# Side-chain requirements of a minibinder against a PTS EIIB domain

The target is a PTS EIIB type-3 domain-containing protein from Lactobacillaceae, and the sequence used may represent a single domain of it.

Target sequence: MKTIMLACAGGMSSSLLVTRMKKAMVKRNLEFNIFATGADVIPDEYRKTHPEVILIGPQVSYMLAKVKPEVDVPIAVIDSKSYGLMDGEKVLDQALAMM

The site includes a glycine-rich loop, target A9 to G11, which leads into a helix bearing M12, S13, L16 and R20. Around it lie target D40, P58, Q59 and the stretch from S80 to M86. The binder, a 94-residue minibinder, faces this surface with helices 1 and 3.

Starting binder sequence: GLRRIKRLIRRALELIEEIARLILRGLGRTPEFDRDVRELRRVAGEIVRRLPELDGENEHFEYEDIATTKRRLRDHADELEWHAEFWEEEVRRQ

All structures and binding outcomes described here are computed, and none comes from an experiment. Each mutant is made from, and compared with, the current lead, meaning the best design up to that point. Residues belong to the binder unless identified as the target's.

## 1. E79->H

Introducing E79->H gives a decline in predicted binding. In helix 3, E79 hydrogen-bonds to the target backbone from G10 to S13, whereas the histidine mutant cannot be placed reliably. A carboxylate suits a run of backbone amides, and histidine probably cannot imitate it. The starting design remains the current lead.

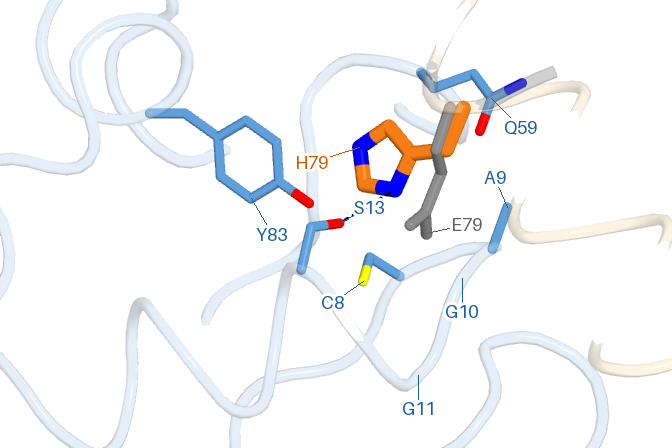
E79->H beside target A9, G10, G11 and S13, with the old side chain gray, the new one orange and target residues blue. These views use one predicted model apiece and draw its polar contacts as dashes; the text follows the consensus of the predictions, so the two can differ.

## 2. I9->V

Upon I9->V, the complex is predicted to form about as readily. Both side chains rest against target M12 from helix 1, so the extra carbon of isoleucine appears dispensable to this hydrophobic contact. The replacement is not kept.

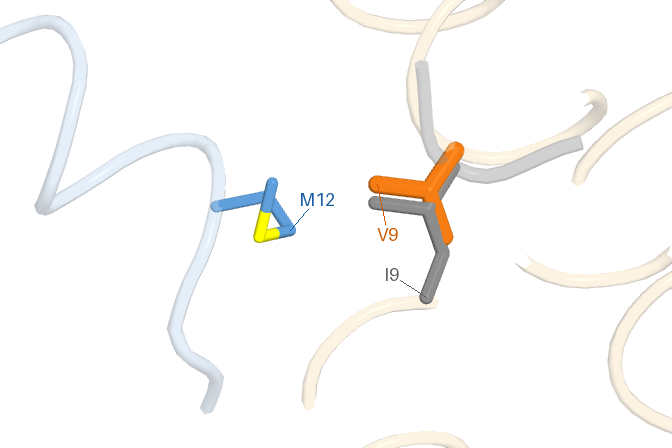
I9->V beside target M12.

## 3. D75->G

In terms of predicted binding, D75->G makes the binder superior to the current lead. D75 in helix 3 lies against target A9, while glycine only grazes target A9 and G10, and H76 loses its hydrogen bond to the target G10 backbone. These contacts do not explain the gain, although removing a negative charge near E79 may help. The mutant becomes the current lead.

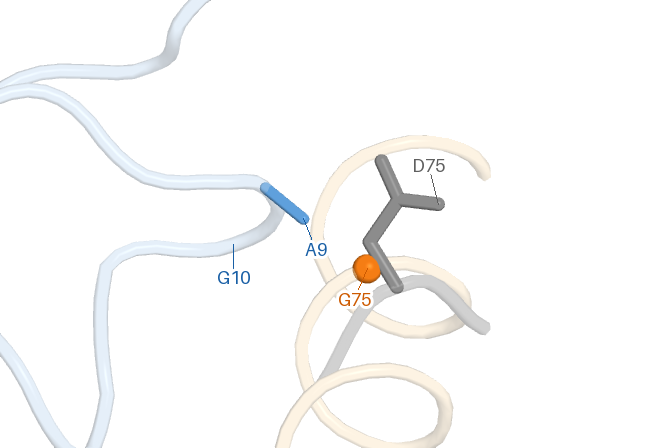
D75->G beside target A9 and G10.

## 4. L24->E/H76->F

Modeling suggests that, upon L24->E/H76->F, the binder gains affinity. In helix 1, E24 settles against target L85, which leucine scarcely reaches. In helix 3, H76 contacts target G10 to M12 and hydrogen-bonds to the M12 backbone, whereas F76 lies on target M12 and S13. L13 and L80 lose contact with that methionine, and E79 no longer bonds to its backbone.

A nonpolar ring plausibly suits the methionine side chain, but neither replacement can be credited alone. Both are carried forward.

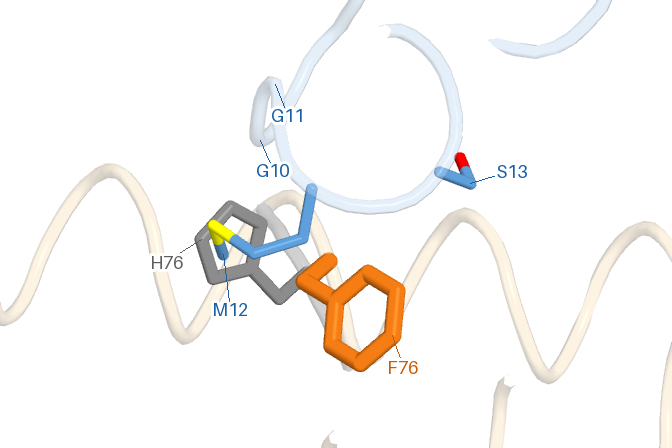
H76->F beside target G10, G11, M12 and S13.

## 5. E17->D/F86->V

Introducing E17->D/F86->V brings a steep decline in predicted binding. D17 in helix 1 preserves the glutamate's contact with target L16 and salt bridge to target R20. In helix 3, F86 covers target S80 and K81, whereas V86 meets target G84 and L85. Despite new contacts elsewhere, E79 loses its hydrogen bonds to the target A9 and G10 backbone. The shorter side chains may shift the binder away from the loop, though their effects cannot be separated. Neither is kept.

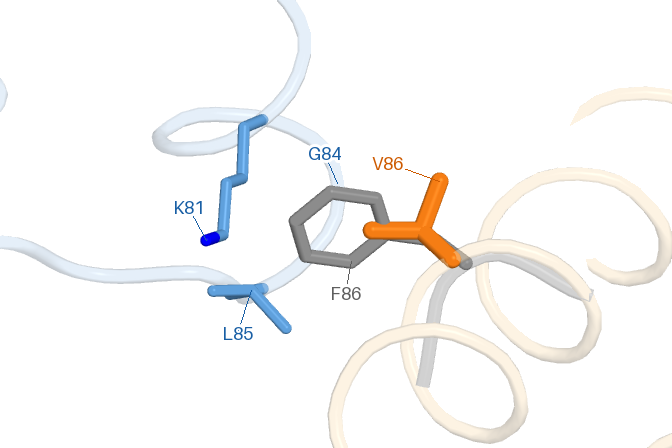
F86->V beside target K81, G84 and L85, with the old binder superimposed on the new pose.

## 6. I16->Y/E79->T

Upon I16->Y/E79->T, the complex is predicted to form far less readily. In helix 1, Y16 extends the isoleucine's contact with target M86 to target S13 and L16. T79 still hydrogen-bonds to target Q59, but lacks the glutamate's bonds to target S13 and the A9 and G10 backbone. Threonine, short and uncharged, probably serves the loop poorly, though the bulky tyrosine may also contribute. The current lead stands.

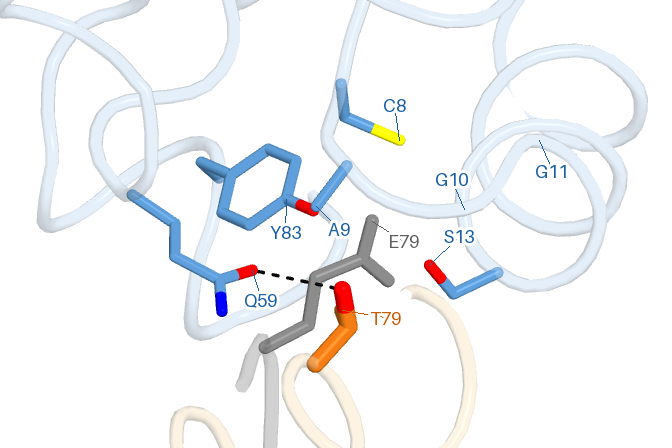
E79->T beside target A9, G10, S13 and Q59.

## 7. E79->W/W87->Y

In modeled binding, E79->W/W87->Y leaves the binder inferior to the current lead. W79 gives up the loop hydrogen bonds, instead touching target S13, Y83 and M86 and bonding to that tyrosine. Farther along helix 3, Y87 exchanges the tryptophan's packing against target G84 and L85 for a hydrogen bond to the G84 backbone. The lost carboxylate is a plausible cause, but this pair alone cannot establish it. The mutant is set aside.

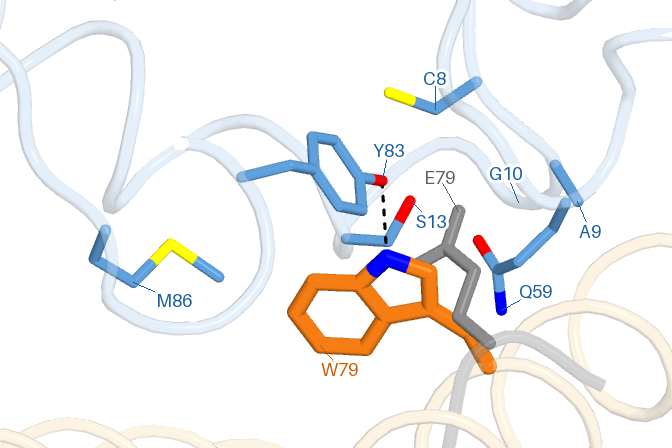
E79->W beside target A9, G10, S13, Y83 and M86.

## 8. F86->L

Modeling suggests that, upon F86->L, the binder loses much of its affinity. F86 rests against target S80 and K81, and with leucine no dependable binding arrangement emerges. Because leucine is also hydrophobic, the size or flat face of the ring appears to matter, in keeping with the earlier valine-containing mutant. F86 stays.

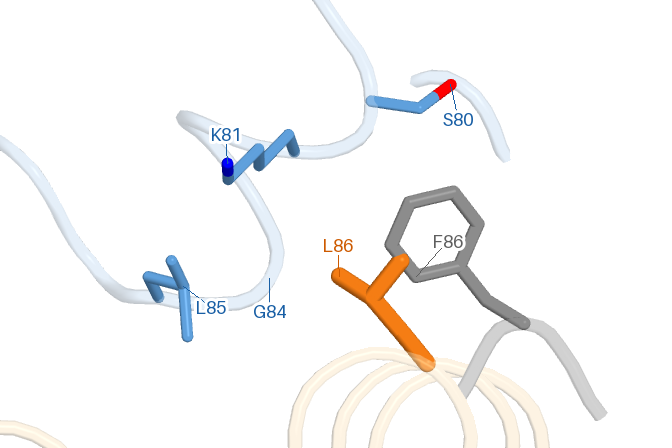
F86->L beside target S80, K81, G84 and L85.

## 9. E17->Y

Introducing E17->Y lowers predicted binding. The tyrosine lies against target R20, but forfeits the glutamate's salt bridge to it and the contact with target L16. A neutral ring seems a poorer partner for this arginine than a negative charge, and E17 is retained.

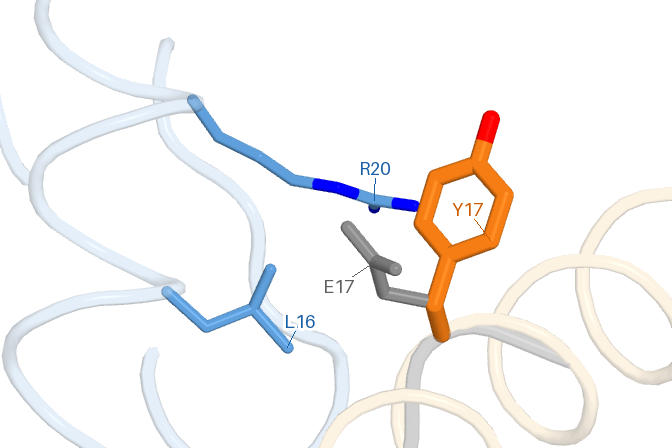
E17->Y beside target L16 and R20, with the old binder superimposed on the new pose.

## 10. E24->R

Upon E24->R, the complex is expected to form about as readily as before. E24 touches target L85, whereas R24 brings a positive charge close to target R20. New contacts of I16 with target L16 and of E79 with target A9 may offset the repulsion, or position 24 may simply matter little. The current lead keeps E24.

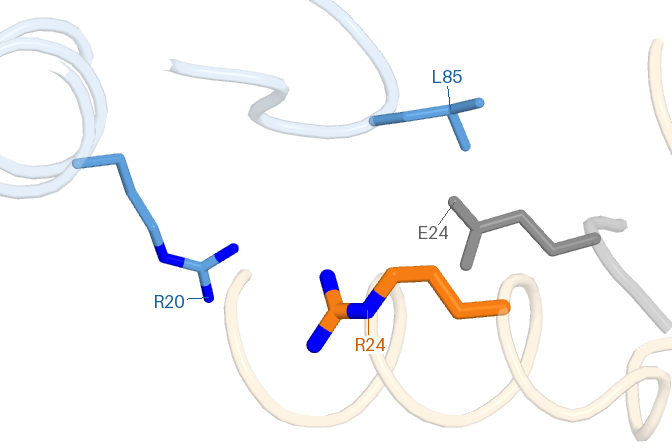
E24->R beside target R20 and L85.

## 11. W82->Y/H83->S

In terms of predicted binding, W82->Y/H83->S makes the binder far inferior to the current lead. In helix 3, W82 spans target P58, Q59, S80 and Y83, while H83 adjoins target Y83 and G84. The mutant's placement is too uncertain for contacts to be assigned. Shrinking both side chains probably removes a broad packing surface, but the share of each is unknown. Neither replacement is kept.

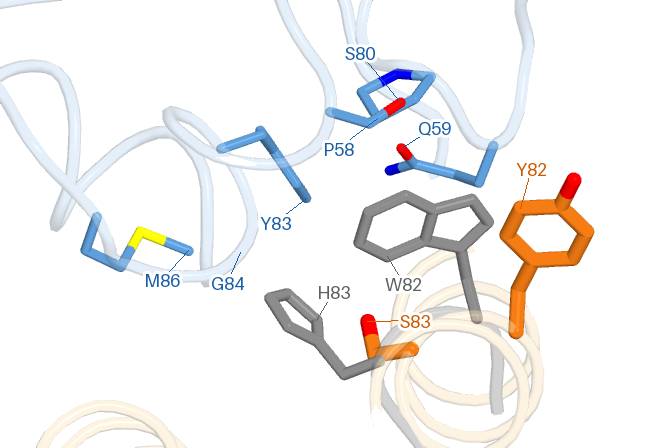
W82->Y/H83->S beside target P58, Q59, S80, Y83 and G84, with the mutant superimposed on the earlier design's pose.

## 12. E79->Y

Modeling suggests that E79->Y costs the binder a great deal of affinity. The glutamate hydrogen-bonds to target S13, Q59 and the A9 and G10 backbone, while the tyrosine mutant finds no well-defined position. Together with the histidine, threonine and tryptophan mutants, this suggests that the loop favors a carboxylate over other hydrogen-bonding groups. E79 stays.

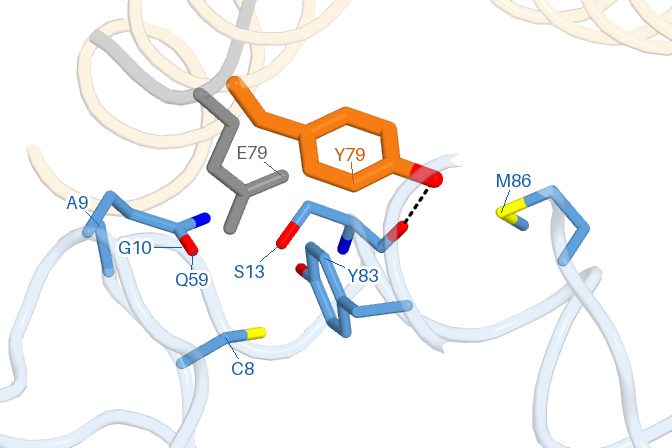
E79->Y beside target A9, G10, S13 and Q59.

## 13. E90->R

Introducing E90->R weakens predicted binding. Late in helix 3, E90 forms a salt bridge with target K81, whereas arginine shares the lysine's charge and makes no lasting contact. Target R20 also switches its salt bridge from E17 to E24, and H83 leaves target G84. The lost pairing with the lysine is the simplest explanation. E90 is retained.

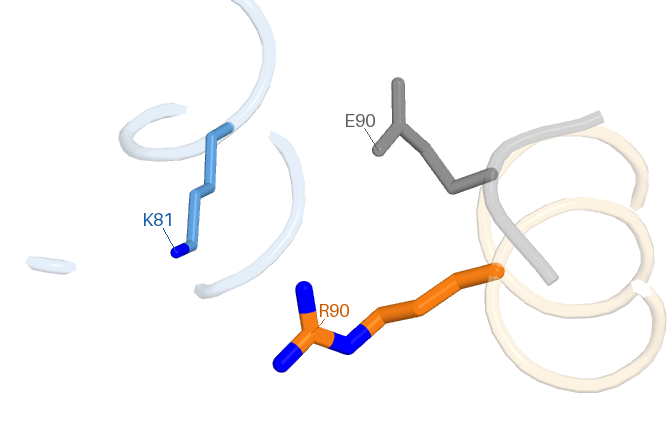
E90->R beside target K81.

## 14. R71->Q

Upon R71->Q, the complex is predicted to form less readily. R71 in helix 3 makes a salt bridge with target D40, but the shorter, neutral glutamine finds no consistent partner, and R72 loses contact with target G10. Positive charge appears useful opposite this aspartate, and R71 stays.

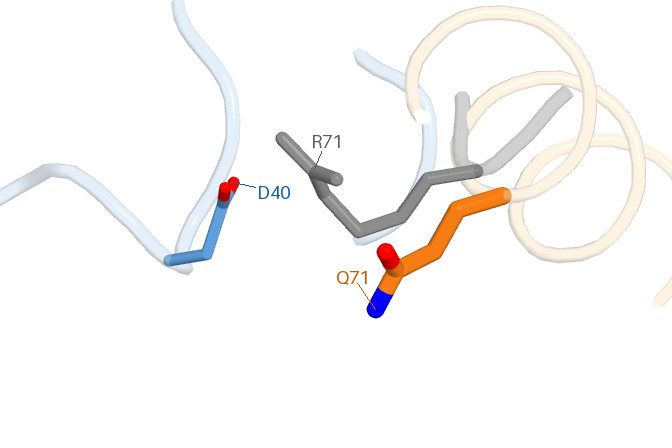
R71->Q beside target D40.

## 15. W87->Y

In terms of predicted binding, W87->Y makes the binder far superior to the current lead. W87 lies over target G84 and L85, whereas Y87 stays against that glycine and hydrogen-bonds to its backbone. Glycine leaves its main chain accessible, which may suit a ring tipped with a hydroxyl. The result also points to E79->W as the liability in mutant 7. Y87 is carried forward.

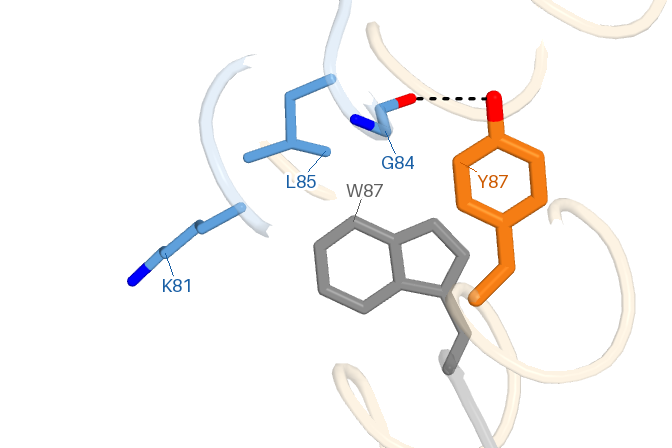
W87->Y beside target K81, G84 and L85.

## 16. W82->Y/F86->N

Modeling suggests that, upon W82->Y/F86->N, affinity falls sharply. Y82 keeps the tryptophan's contacts with target P58, Q59 and Y83, but not those with target S80 and G84. N86 hydrogen-bonds to the target S80 backbone in place of the ring's packing against target K81, G84 and L85, and E17 leaves target L16. The polar bond apparently cannot repay the lost surface, though neither replacement is isolated here. Both are dropped.

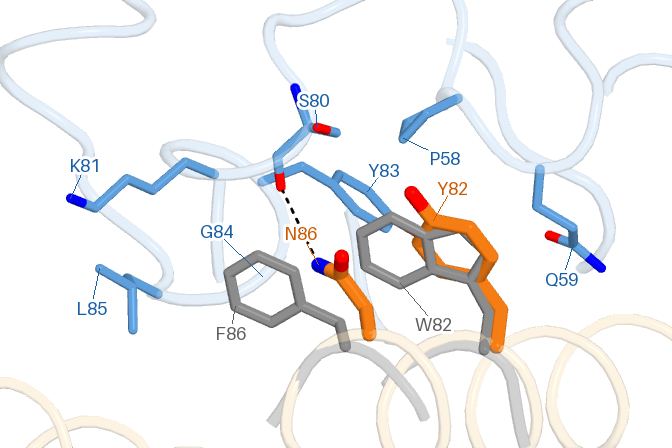
W82->Y/F86->N beside target P58, Q59, S80, K81, Y83, G84 and L85.

## 17. L73->Q/E90->D

Introducing L73->Q/E90->D produces a large decline in predicted binding. L73 in helix 3 sits against target M12, whereas the polar glutamine holds no stable contact. D90 keeps the glutamate's charge but only brushes target K81, without the salt bridge, and R72 leaves target G10. Lost hydrophobic packing and shorter reach may both contribute. The current lead is unchanged.

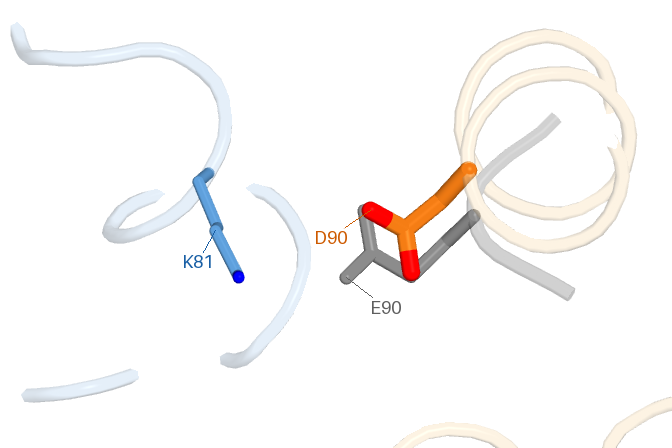
E90->D beside target K81.

## The final design and the target's preferences

The best design overall carries L24->E/D75->G/H76->F/W87->Y. It is predicted to bind far better than the starting design, with a confidently modeled interface.

Final binder sequence: GLRRIKRLIRRALELIEEIARLIERGLGRTPEFDRDVRELRRVAGEIVRRLPELDGENEHFEYEDIATTKRRLRGFADELEWHAEFYEEEVRRQ

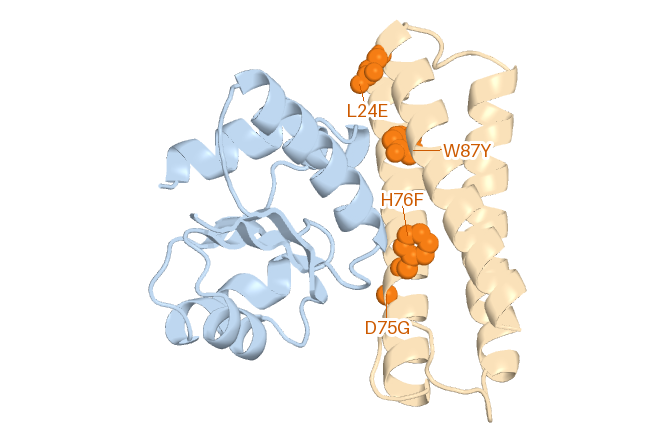
The final complex, with the target pale blue, the binder pale orange and the side chains that differ from the start as orange spheres.

The predictions favor an interface carried mainly by helix 3. E79 supplies a carboxylate to target S13 and the A9 and G10 backbone, while the rings of W82, H83 and F86 cover target P58, Q59 and the surface from S80 to L85. Tyrosine at 87, bonded to target G84, and glycine at 75 are the individually supported gains. Nonpolar I9, F61, L73 and F76 surround target M12, although their separate contributions are unresolved.

The models also favor long, complementary charged side chains: E17 opposite target R20, R71 opposite target D40, and E90 opposite target K81. Position 9 tolerates valine and position 24 arginine. The changes to avoid, on these predictions, are replacing the carboxylate at 79, shrinking the group of rings at 82, 83 and 86, and neutralizing or reversing the paired charges.